Q: The target is a DUF3343 domain-containing protein from an Oscillospiraceae bacterium, possibly just one domain of it, and the binder is an antibody Fv.

Target: MKYYIAVFSSITFANRIKKKLENSPGYITLMHTPMQLSEKGCSYSLRFKEDKLNSVIETAKMMNIKIVSIYTEDNNKYIKIQ

Starting binder: VH: EVQLLESGGRLVQPGGSLTLSCAASGFTFSNYFMSWLRQAPGKGLEWVSGIMLSGSLTYYAASVKGRFTISRDNSKNTLYLQMNSLTADDTAVYYCAKIKPVGIWKYVFDYWGQGTLVTVSS VL: DIQMTQSPSTLSASVGDRVNITCRASQSIDSDLAWYQQKPGKAPKFLMYKASTLYTGVPSRFSGSGSGTEFTLTISSLQPDDFATYYCQHYKSEPWTFGQGTKVEIK

Structure prediction before any mutation:
């Protein structure tokens, strides 16, 4: 099962996007960035499937929120894609 | 199953106008950026236009900018292309395509419709 | 704009042959390259992205390689279903442009 992890610099940014998108069908959840993906250990992420990726990208652009990085997640294996 | 069906292609005179439609099904249309591409007879593929989810952000190839307008109606799962000031160089099969996002502003076209032929000839 | 140039333009091959198709970018596109297959009268079919990542359902005889400016699509053992025209496409930056195509024909 393949998921996407979008990393943000603050919980406030991640939560704004989540709240905009949570009323649409589909999985999206707020989480602390996995330790393997965070050098400083103080990052926040959204976890979602492909059907939310464009929504996250567009919402971030419209809210002027920077996505720090994006990973794919498959069986706890992470591959950076942005 | 993802399906895209273009319609509206026909013969038009130079300088004429035409609107293409693309009916989408088998996926949540409002979650995906969409694109039009074209292929002149016997020629290669050319990207024409793209549209984001809300329809407020649109992109055009230089060859069509100012003449073509992409739009979408998410309530009808339909993508549109309004084509104005047509010339013989616009003769092509036009494809509706779903964008697969593979990064921020990094797009490939994972599903295509069958295409609709536009012929611009006097 | 980034220009994509494919070689050869046409390739004649027999079933079972190993086929290589080259795609060259006018400037570095890292690995932001996709391949498409198109049969006459049909829409293109998405094959792979990131130069080498096969899309779901694409046979394992298809593979891709390269980075920067030079890329290769390989069909390890050509099948009757593989006679088609192949296009590369970059997605490094807008506009997203395609190569001119490589037609693979029956020898």
């Amino acid at each position: 099962m393949k998921y996407y992890i979008a990393v943000f610099s603050s919980i406030t940014f991640a939560n704004r996007i989540k709240k905009k998108l949570e009323n649409s069908p589909g999985y999206i959840t707020l989480m602390h960035t996995p330790m393997q993906l965070s050098e400083k250990g103080c990052s926040y992420s959204l976890r979602f499937k492909e059907d939310k990726l464009n929504s996250v990208i567009e919402t971030a652009k419209m809210m002027n929120i920077k996505i720090v990085s994006i990973y794919t997640e498959d069986n706890n294996k992470y591959i950076k894609i942005q | 199953e993802v399906q895209l069906l273009e319609s509206g292609g026909r013969l038009v005179q130079p300088g004429g106008s035409l609107t293409l439609s693309c009916a989408a099904s088998g996926f949540t249309f409002s979650n995906y950026f969409m694109s039009w591409l074209r292929q002149a007879p016997g020629k290669g593929l050319e990207w024409v236009s793209g549209i984001m989810l809300s329809g407020s952000l649109t992109y055009y190839a230089a060859s069509v900018k100012g003449r073509f307008t992409i739009s979408r109606d998410n309530s009808k799962n339909t993508l549109y292309l309004q084509m104005n000031s047509l010339t013989a160089d616009d003769t092509a099969v036009y494809y509706c395509a779903k964008i697969k996002p593979v990064g921020i502003w990094k797009y490939v076209f994972d599903y295509w419709g069958q295409g609709t032929l536009v012929t611009v000839s006097s | 704009d980034i220009q994509m140039t494919q070689s050869p333009s046409t390739l004649s091959a027999s079933v079972g042959d190993r086929v290589n198709i080259t795609c060259r970018a006018s400037q570095s596109i890292d690995s932001d390259l996709a391949w498409y297959q198109q049969k006459p009268g049909k829409a293109p079919k998405f094959l792979m992205y990131k130069a080498s990542t096969l899309y779901t359902g694409v046979p394992s005889r298809f593979s891709g390689s390269g980075s920067g400016t030079e890329f290769t699509l390989t069909i390890s053992s050509l099948q009757p279903d593989d006679f088609a025209t192949y296009y590369c496409q970059h997605y490094k930056s807008e506009p997203w442009t395609f190569g001119q195509g490589t037609k693979v024909e029956i020898k």

Where do they meet?

A: Mainly along a target helix that mixes charged E50, D51, E58 and K61 with hydrophobic L53, I57 and M62, with I67, I70, I81 and Q82 nearby. Target residues have no prefix, while H: and L: mark the binder's heavy and light chains, each numbered sequentially. All structures and binding outcomes here are computed, not measured.

Q: Is the H:F33M variant a weaker or stronger partner for the target?

A: Much weaker, the prediction suggests. The CDR-H1 phenylalanine rests against N54 and E58, and with methionine the binder has no reliable placement. A flexible chain may be a poor substitute for that flat ring.

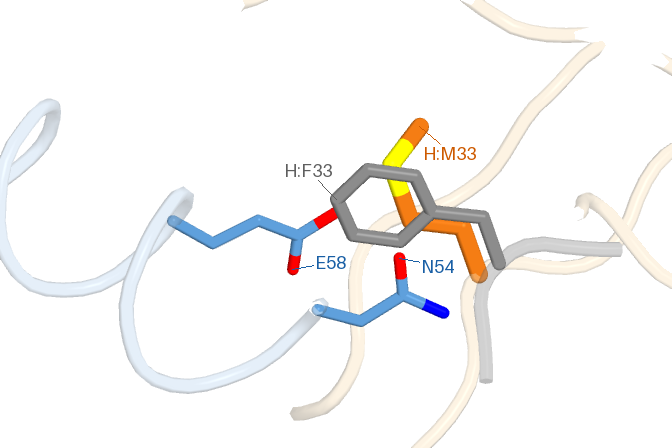
H:F33M beside target N54 and E58, with the old side chain gray, the new one orange and target residues blue. These views use one predicted model apiece and draw its polar contacts as dashes; some don't hold up in repeat predictions, and the text doesn't count them.

Q: Will H:M52G let the binder engage more strongly?

A: Yes, as modelled, and it becomes the current lead. Methionine in CDR-H2 lies against E58. Glycine hardly reaches it, but H:L57 now does, so removing the side chain may let its neighbor settle against the helix.

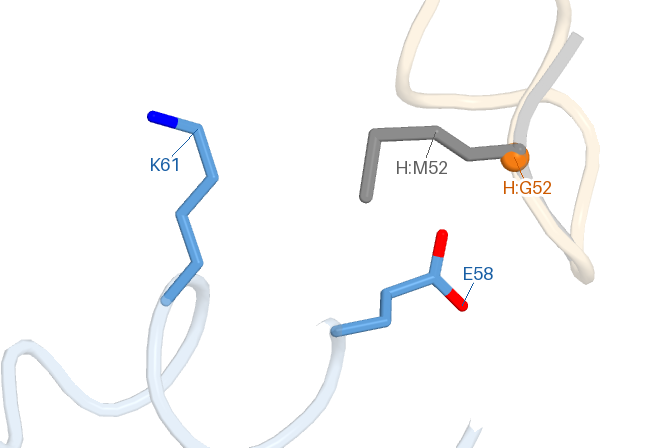
H:M52G with target E58 and K61.

Q: What does H:W105F do to the current lead's affinity?

A: It lowers predicted affinity. Either ring at this CDR-H3 position sits against I57 and K61, so the contacts do not explain the loss.

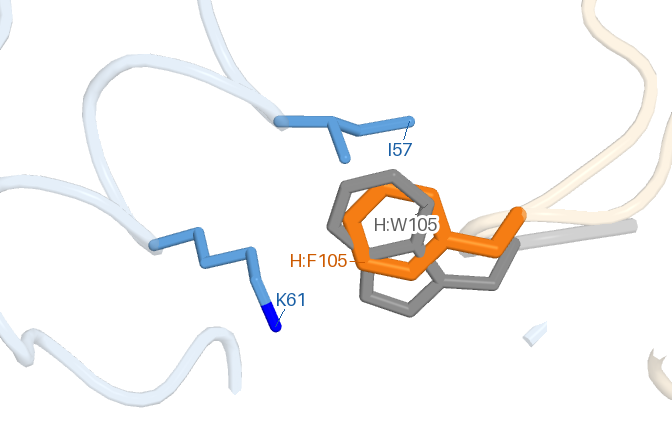
H:W105F with target I57 and K61.

Q: Is H:Y32E affinity-enhancing, affinity-reducing or neutral?

A: Strongly affinity-reducing, by prediction. Tyrosine only grazes E50, D51 and N54, yet the glutamate variant cannot be placed with confidence. Repulsion from acidic E50 and D51 is a plausible cause.

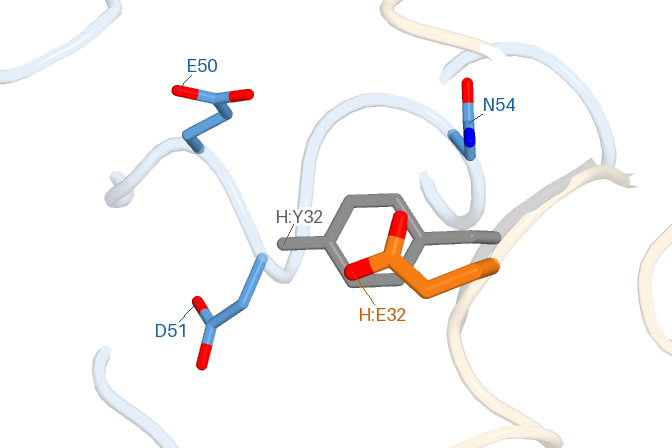
H:Y32E overlaid on the earlier design's pose, with target E50, D51 and N54.

Q: How does binding shift, if at all, with H:K106S?

A: Computed binding shifts downward. Lysine lies against Q82, whereas serine scarcely meets it, probably because it is too short.

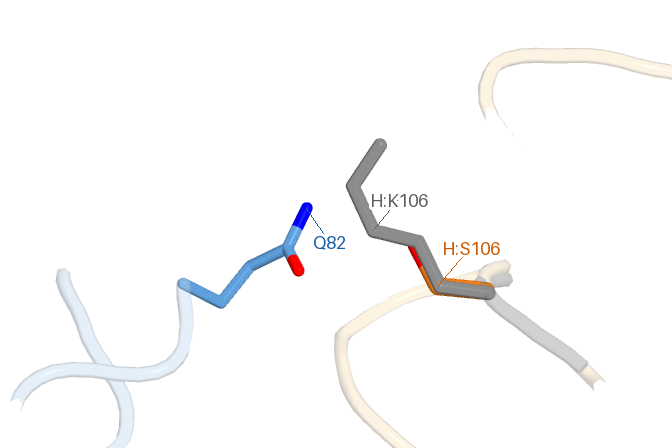
H:K106S with target Q82.

Q: Does H:G103Q make a weaker or stronger partner?

A: A far weaker one is predicted. This CDR-H3 glycine lightly touches I57, I81 and Q82, and glutamine leaves the binding arrangement uncertain. The loop may need glycine's small size or backbone freedom.

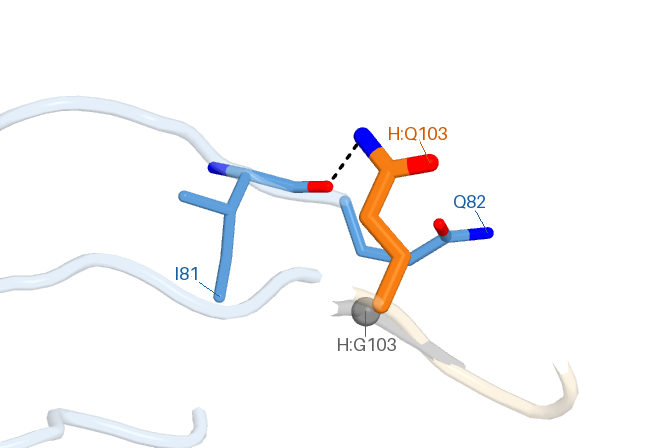
H:G103Q with target I81 and Q82.

Q: Will H:V102Y make the binder hold on more strongly?

A: No, less strongly in the model. Tyrosine turns valine's marginal contact with I81 into fuller packing, the H:S54 backbone gains a hydrogen bond to E58, and H:P101 meets E50. These gains leave the decline unexplained: added contacts need not improve a design.

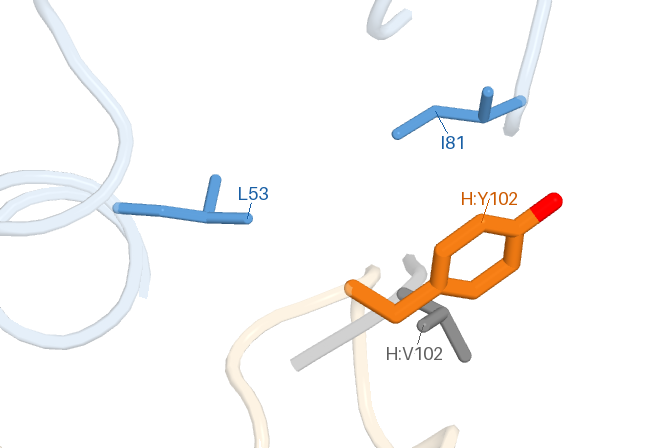
H:V102Y with target L53 and I81.

Q: What happens to affinity with H:P101L?

A: Predicted affinity rises greatly, and the replacement joins H:M52G in the current lead. Leucine keeps proline's contacts with target L53 and N54 and also reaches I57, while the H:N31 backbone gains a hydrogen bond to N54. The longer side chain probably covers the helix's hydrophobic patch better.

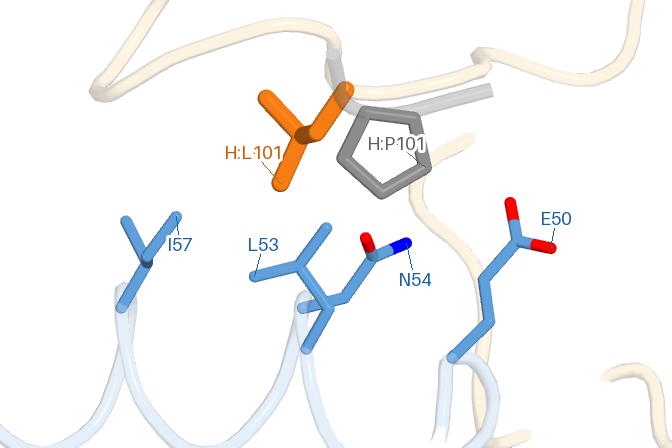
H:P101L with target E50, L53, N54 and I57.

Q: How would you classify H:W105F/H:Y107F/H:V108A?

A: As affinity-enhancing in the model, so all three enter the current lead. H:F105 retains the contacts with I57 and K61, H:107 and H:108 have no consistent target contact before or after, and H:L101 loses its packing against target L53. The contacts do not explain the gain. Since H:W105F alone is unfavorable in an earlier background, its surroundings may matter, but no single replacement can take the credit.

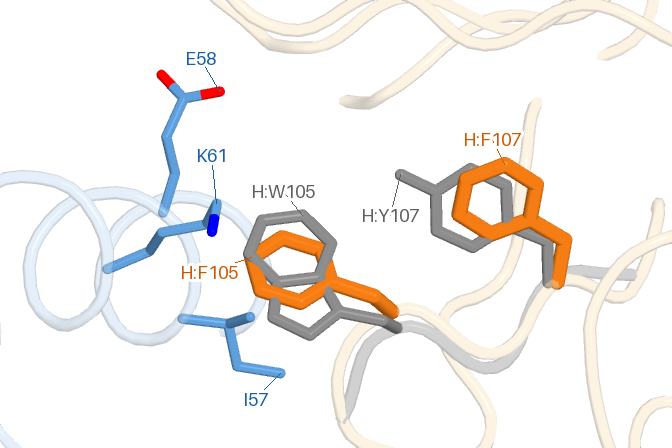
H:W105F and H:Y107F with target I57, E58 and K61.

Q: Is H:N31Y/H:I104L/H:K106P a weaker or stronger partner?

A: Far weaker, by prediction, with no dependable pose. In the current lead, H:N31 hydrogen-bonds to the D51 backbone, and H:K106 brushes Q82. H:I104 nestles against I67, I70 and Q82, with a backbone hydrogen bond to Q82. New side-chain shapes or proline's rigidity could disturb this arrangement, but their effects cannot be separated.

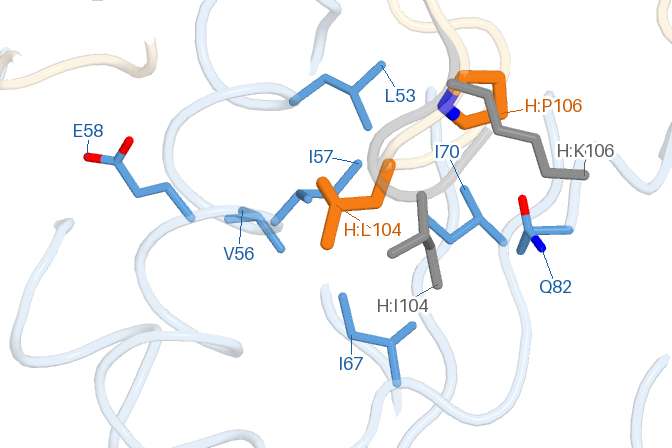
H:I104L and H:K106P overlaid on the earlier design's pose, with target L53, V56, I57, E58, I67, I70 and Q82.

Q: Will H:N31T/H:K100H/L:Y49D strengthen engagement?

A: No, it is expected to be much weaker. The H:N31 hydrogen bond to D51, the H:K100 salt bridge with E50 and the framework L:Y49 hydrogen bond to K2 all disappear. Threonine and histidine only skim the target, and aspartate makes no lasting contact. Together these polar losses probably outweigh a new contact between H:S56 and M62.

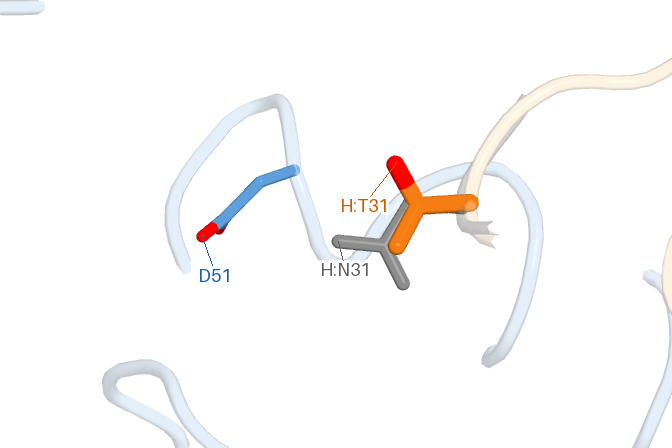
H:N31T with target D51.

Q: What does H:F105T do to affinity?

A: It lowers computed affinity. Threonine gives up the ring's contacts with I57 and K61, and H:N31 loses its hydrogen bond to D51, although H:S56 meets M62. A small polar side chain seems unable to cover this surface.

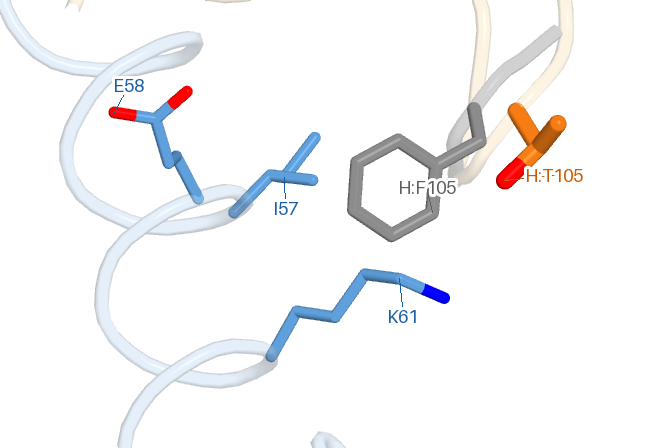
H:F105T with target I57, E58 and K61.

Q: Does H:L53R count as enhancing, reducing or neutral?

A: Sharply reducing, for predicted affinity. This CDR-H2 leucine lies across N54, S55 and E58, and its backbone hydrogen-bonds to E58. Arginine yields no convincing pose despite that nearby acid, suggesting that fit matters more here than opposite charge.

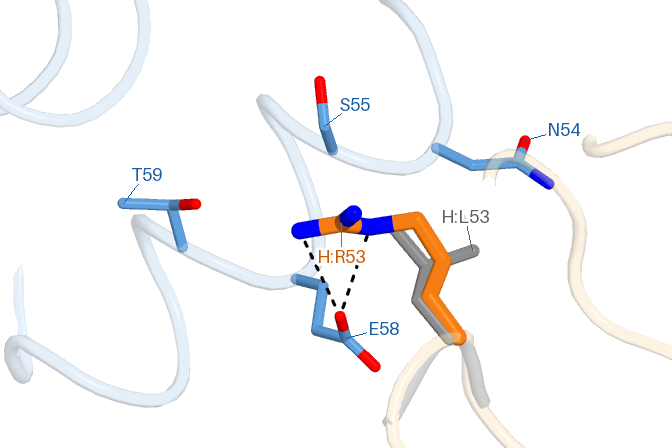
H:L53R with target N54, S55, E58 and T59.

Q: Which way, if any, does binding move with H:I99K/H:L101N/H:F105V?

A: Steeply downward in the model, which finds no settled placement. H:I99 only grazes N54, but H:L101 and H:F105 both lean on I57. Reduced hydrophobic cover there, or the added charge, could be responsible.

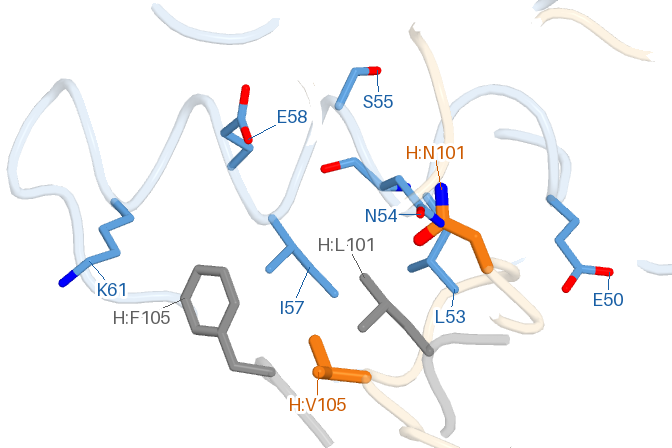
H:F105V and H:L101N overlaid on the earlier design's pose, with target residues including L53, N54, I57 and K61.

Q: Is the binder a weaker or stronger partner with H:F33Y/H:V102R/H:F105W?

A: Much weaker, as computed, and its position is uncertain. The replacements add a hydroxyl by N54 and E58, a charge near I81 and a larger ring by I57 and K61. Earlier leads accommodate that tryptophan, which casts suspicion on the other two without isolating either.

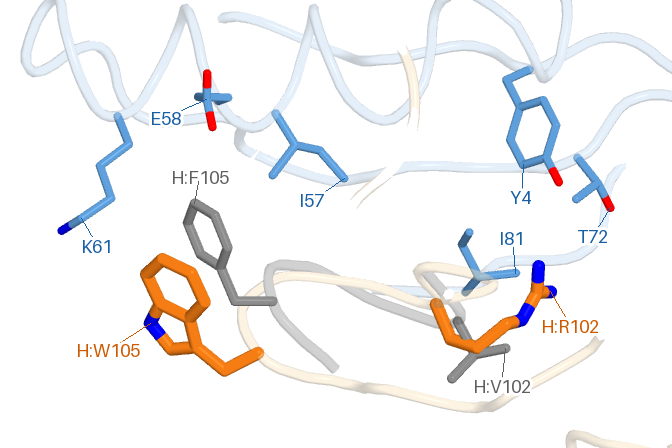
H:F105W and H:V102R overlaid on the earlier design's pose, with target Y4, I57, E58, K61, T72 and I81.

Q: Will H:L53I/H:L57N/H:G103V let it engage more strongly?

A: No, far less strongly by prediction, with no trustworthy pose. The two leucines together cover N54, S55, E58, K61 and M62, so reshaping one and making the other polar may spoil the fit. Valine, like glutamine, may also be too bulky at H:103.

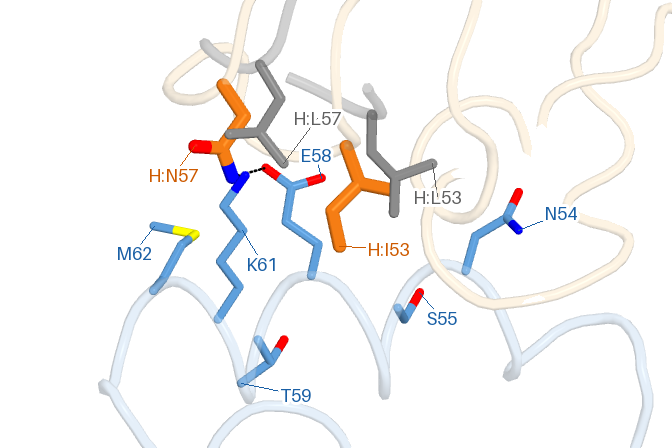
H:L53I and H:L57N with target N54, S55, E58, T59, K61 and M62.

Q: Which design is best overall?

A: The one carrying H:M52G/H:P101L/H:W105F/H:Y107F/H:V108A. It is predicted to bind far better than the starting design, through a confidently modelled interface.

Final binder: VH: EVQLLESGGRLVQPGGSLTLSCAASGFTFSNYFMSWLRQAPGKGLEWVSGIGLSGSLTYYAASVKGRFTISRDNSKNTLYLQMNSLTADDTAVYYCAKIKLVGIFKFAFDYWGQGTLVTVSS VL: DIQMTQSPSTLSASVGDRVNITCRASQSIDSDLAWYQQKPGKAPKFLMYKASTLYTGVPSRFSGSGSGTEFTLTISSLQPDDFATYYCQHYKSEPWTFGQGTKVEIK

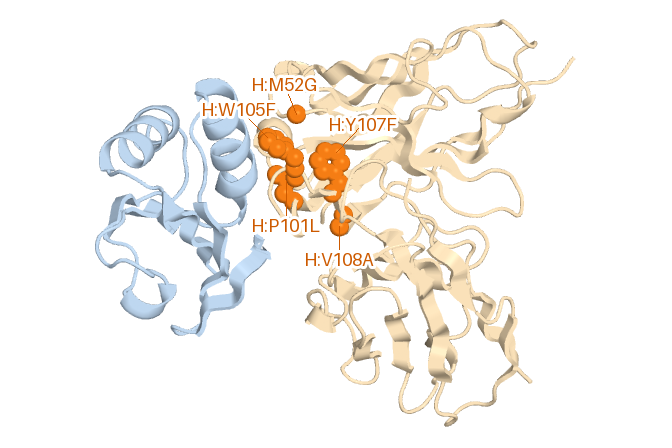
The final complex, with the target pale blue, the binder pale orange and side chains that differ from the start as orange spheres.

Q: What does this target want from a binder?

A: The predictions favor hydrophobic cover along its helix: leucine at H:101 and an aromatic ring at H:105 over I57, with H:F33, H:L53 and H:L57 around E58 and glycine rather than methionine at H:52. Phenylalanine at H:105 is favored in company with H:F107 and H:A108. Beside the helix, H:I104 covers I67 and I70 and bonds to Q82.

They also favor keeping the polar links from H:N31 to D51, H:K100 to E50 and L:Y49 to K2, though these are tested only together. They disfavor an acid at H:32, arginine at H:53, tyrosine at H:102, bulk at H:103, serine at H:106, and losing the ring at H:33 or H:105.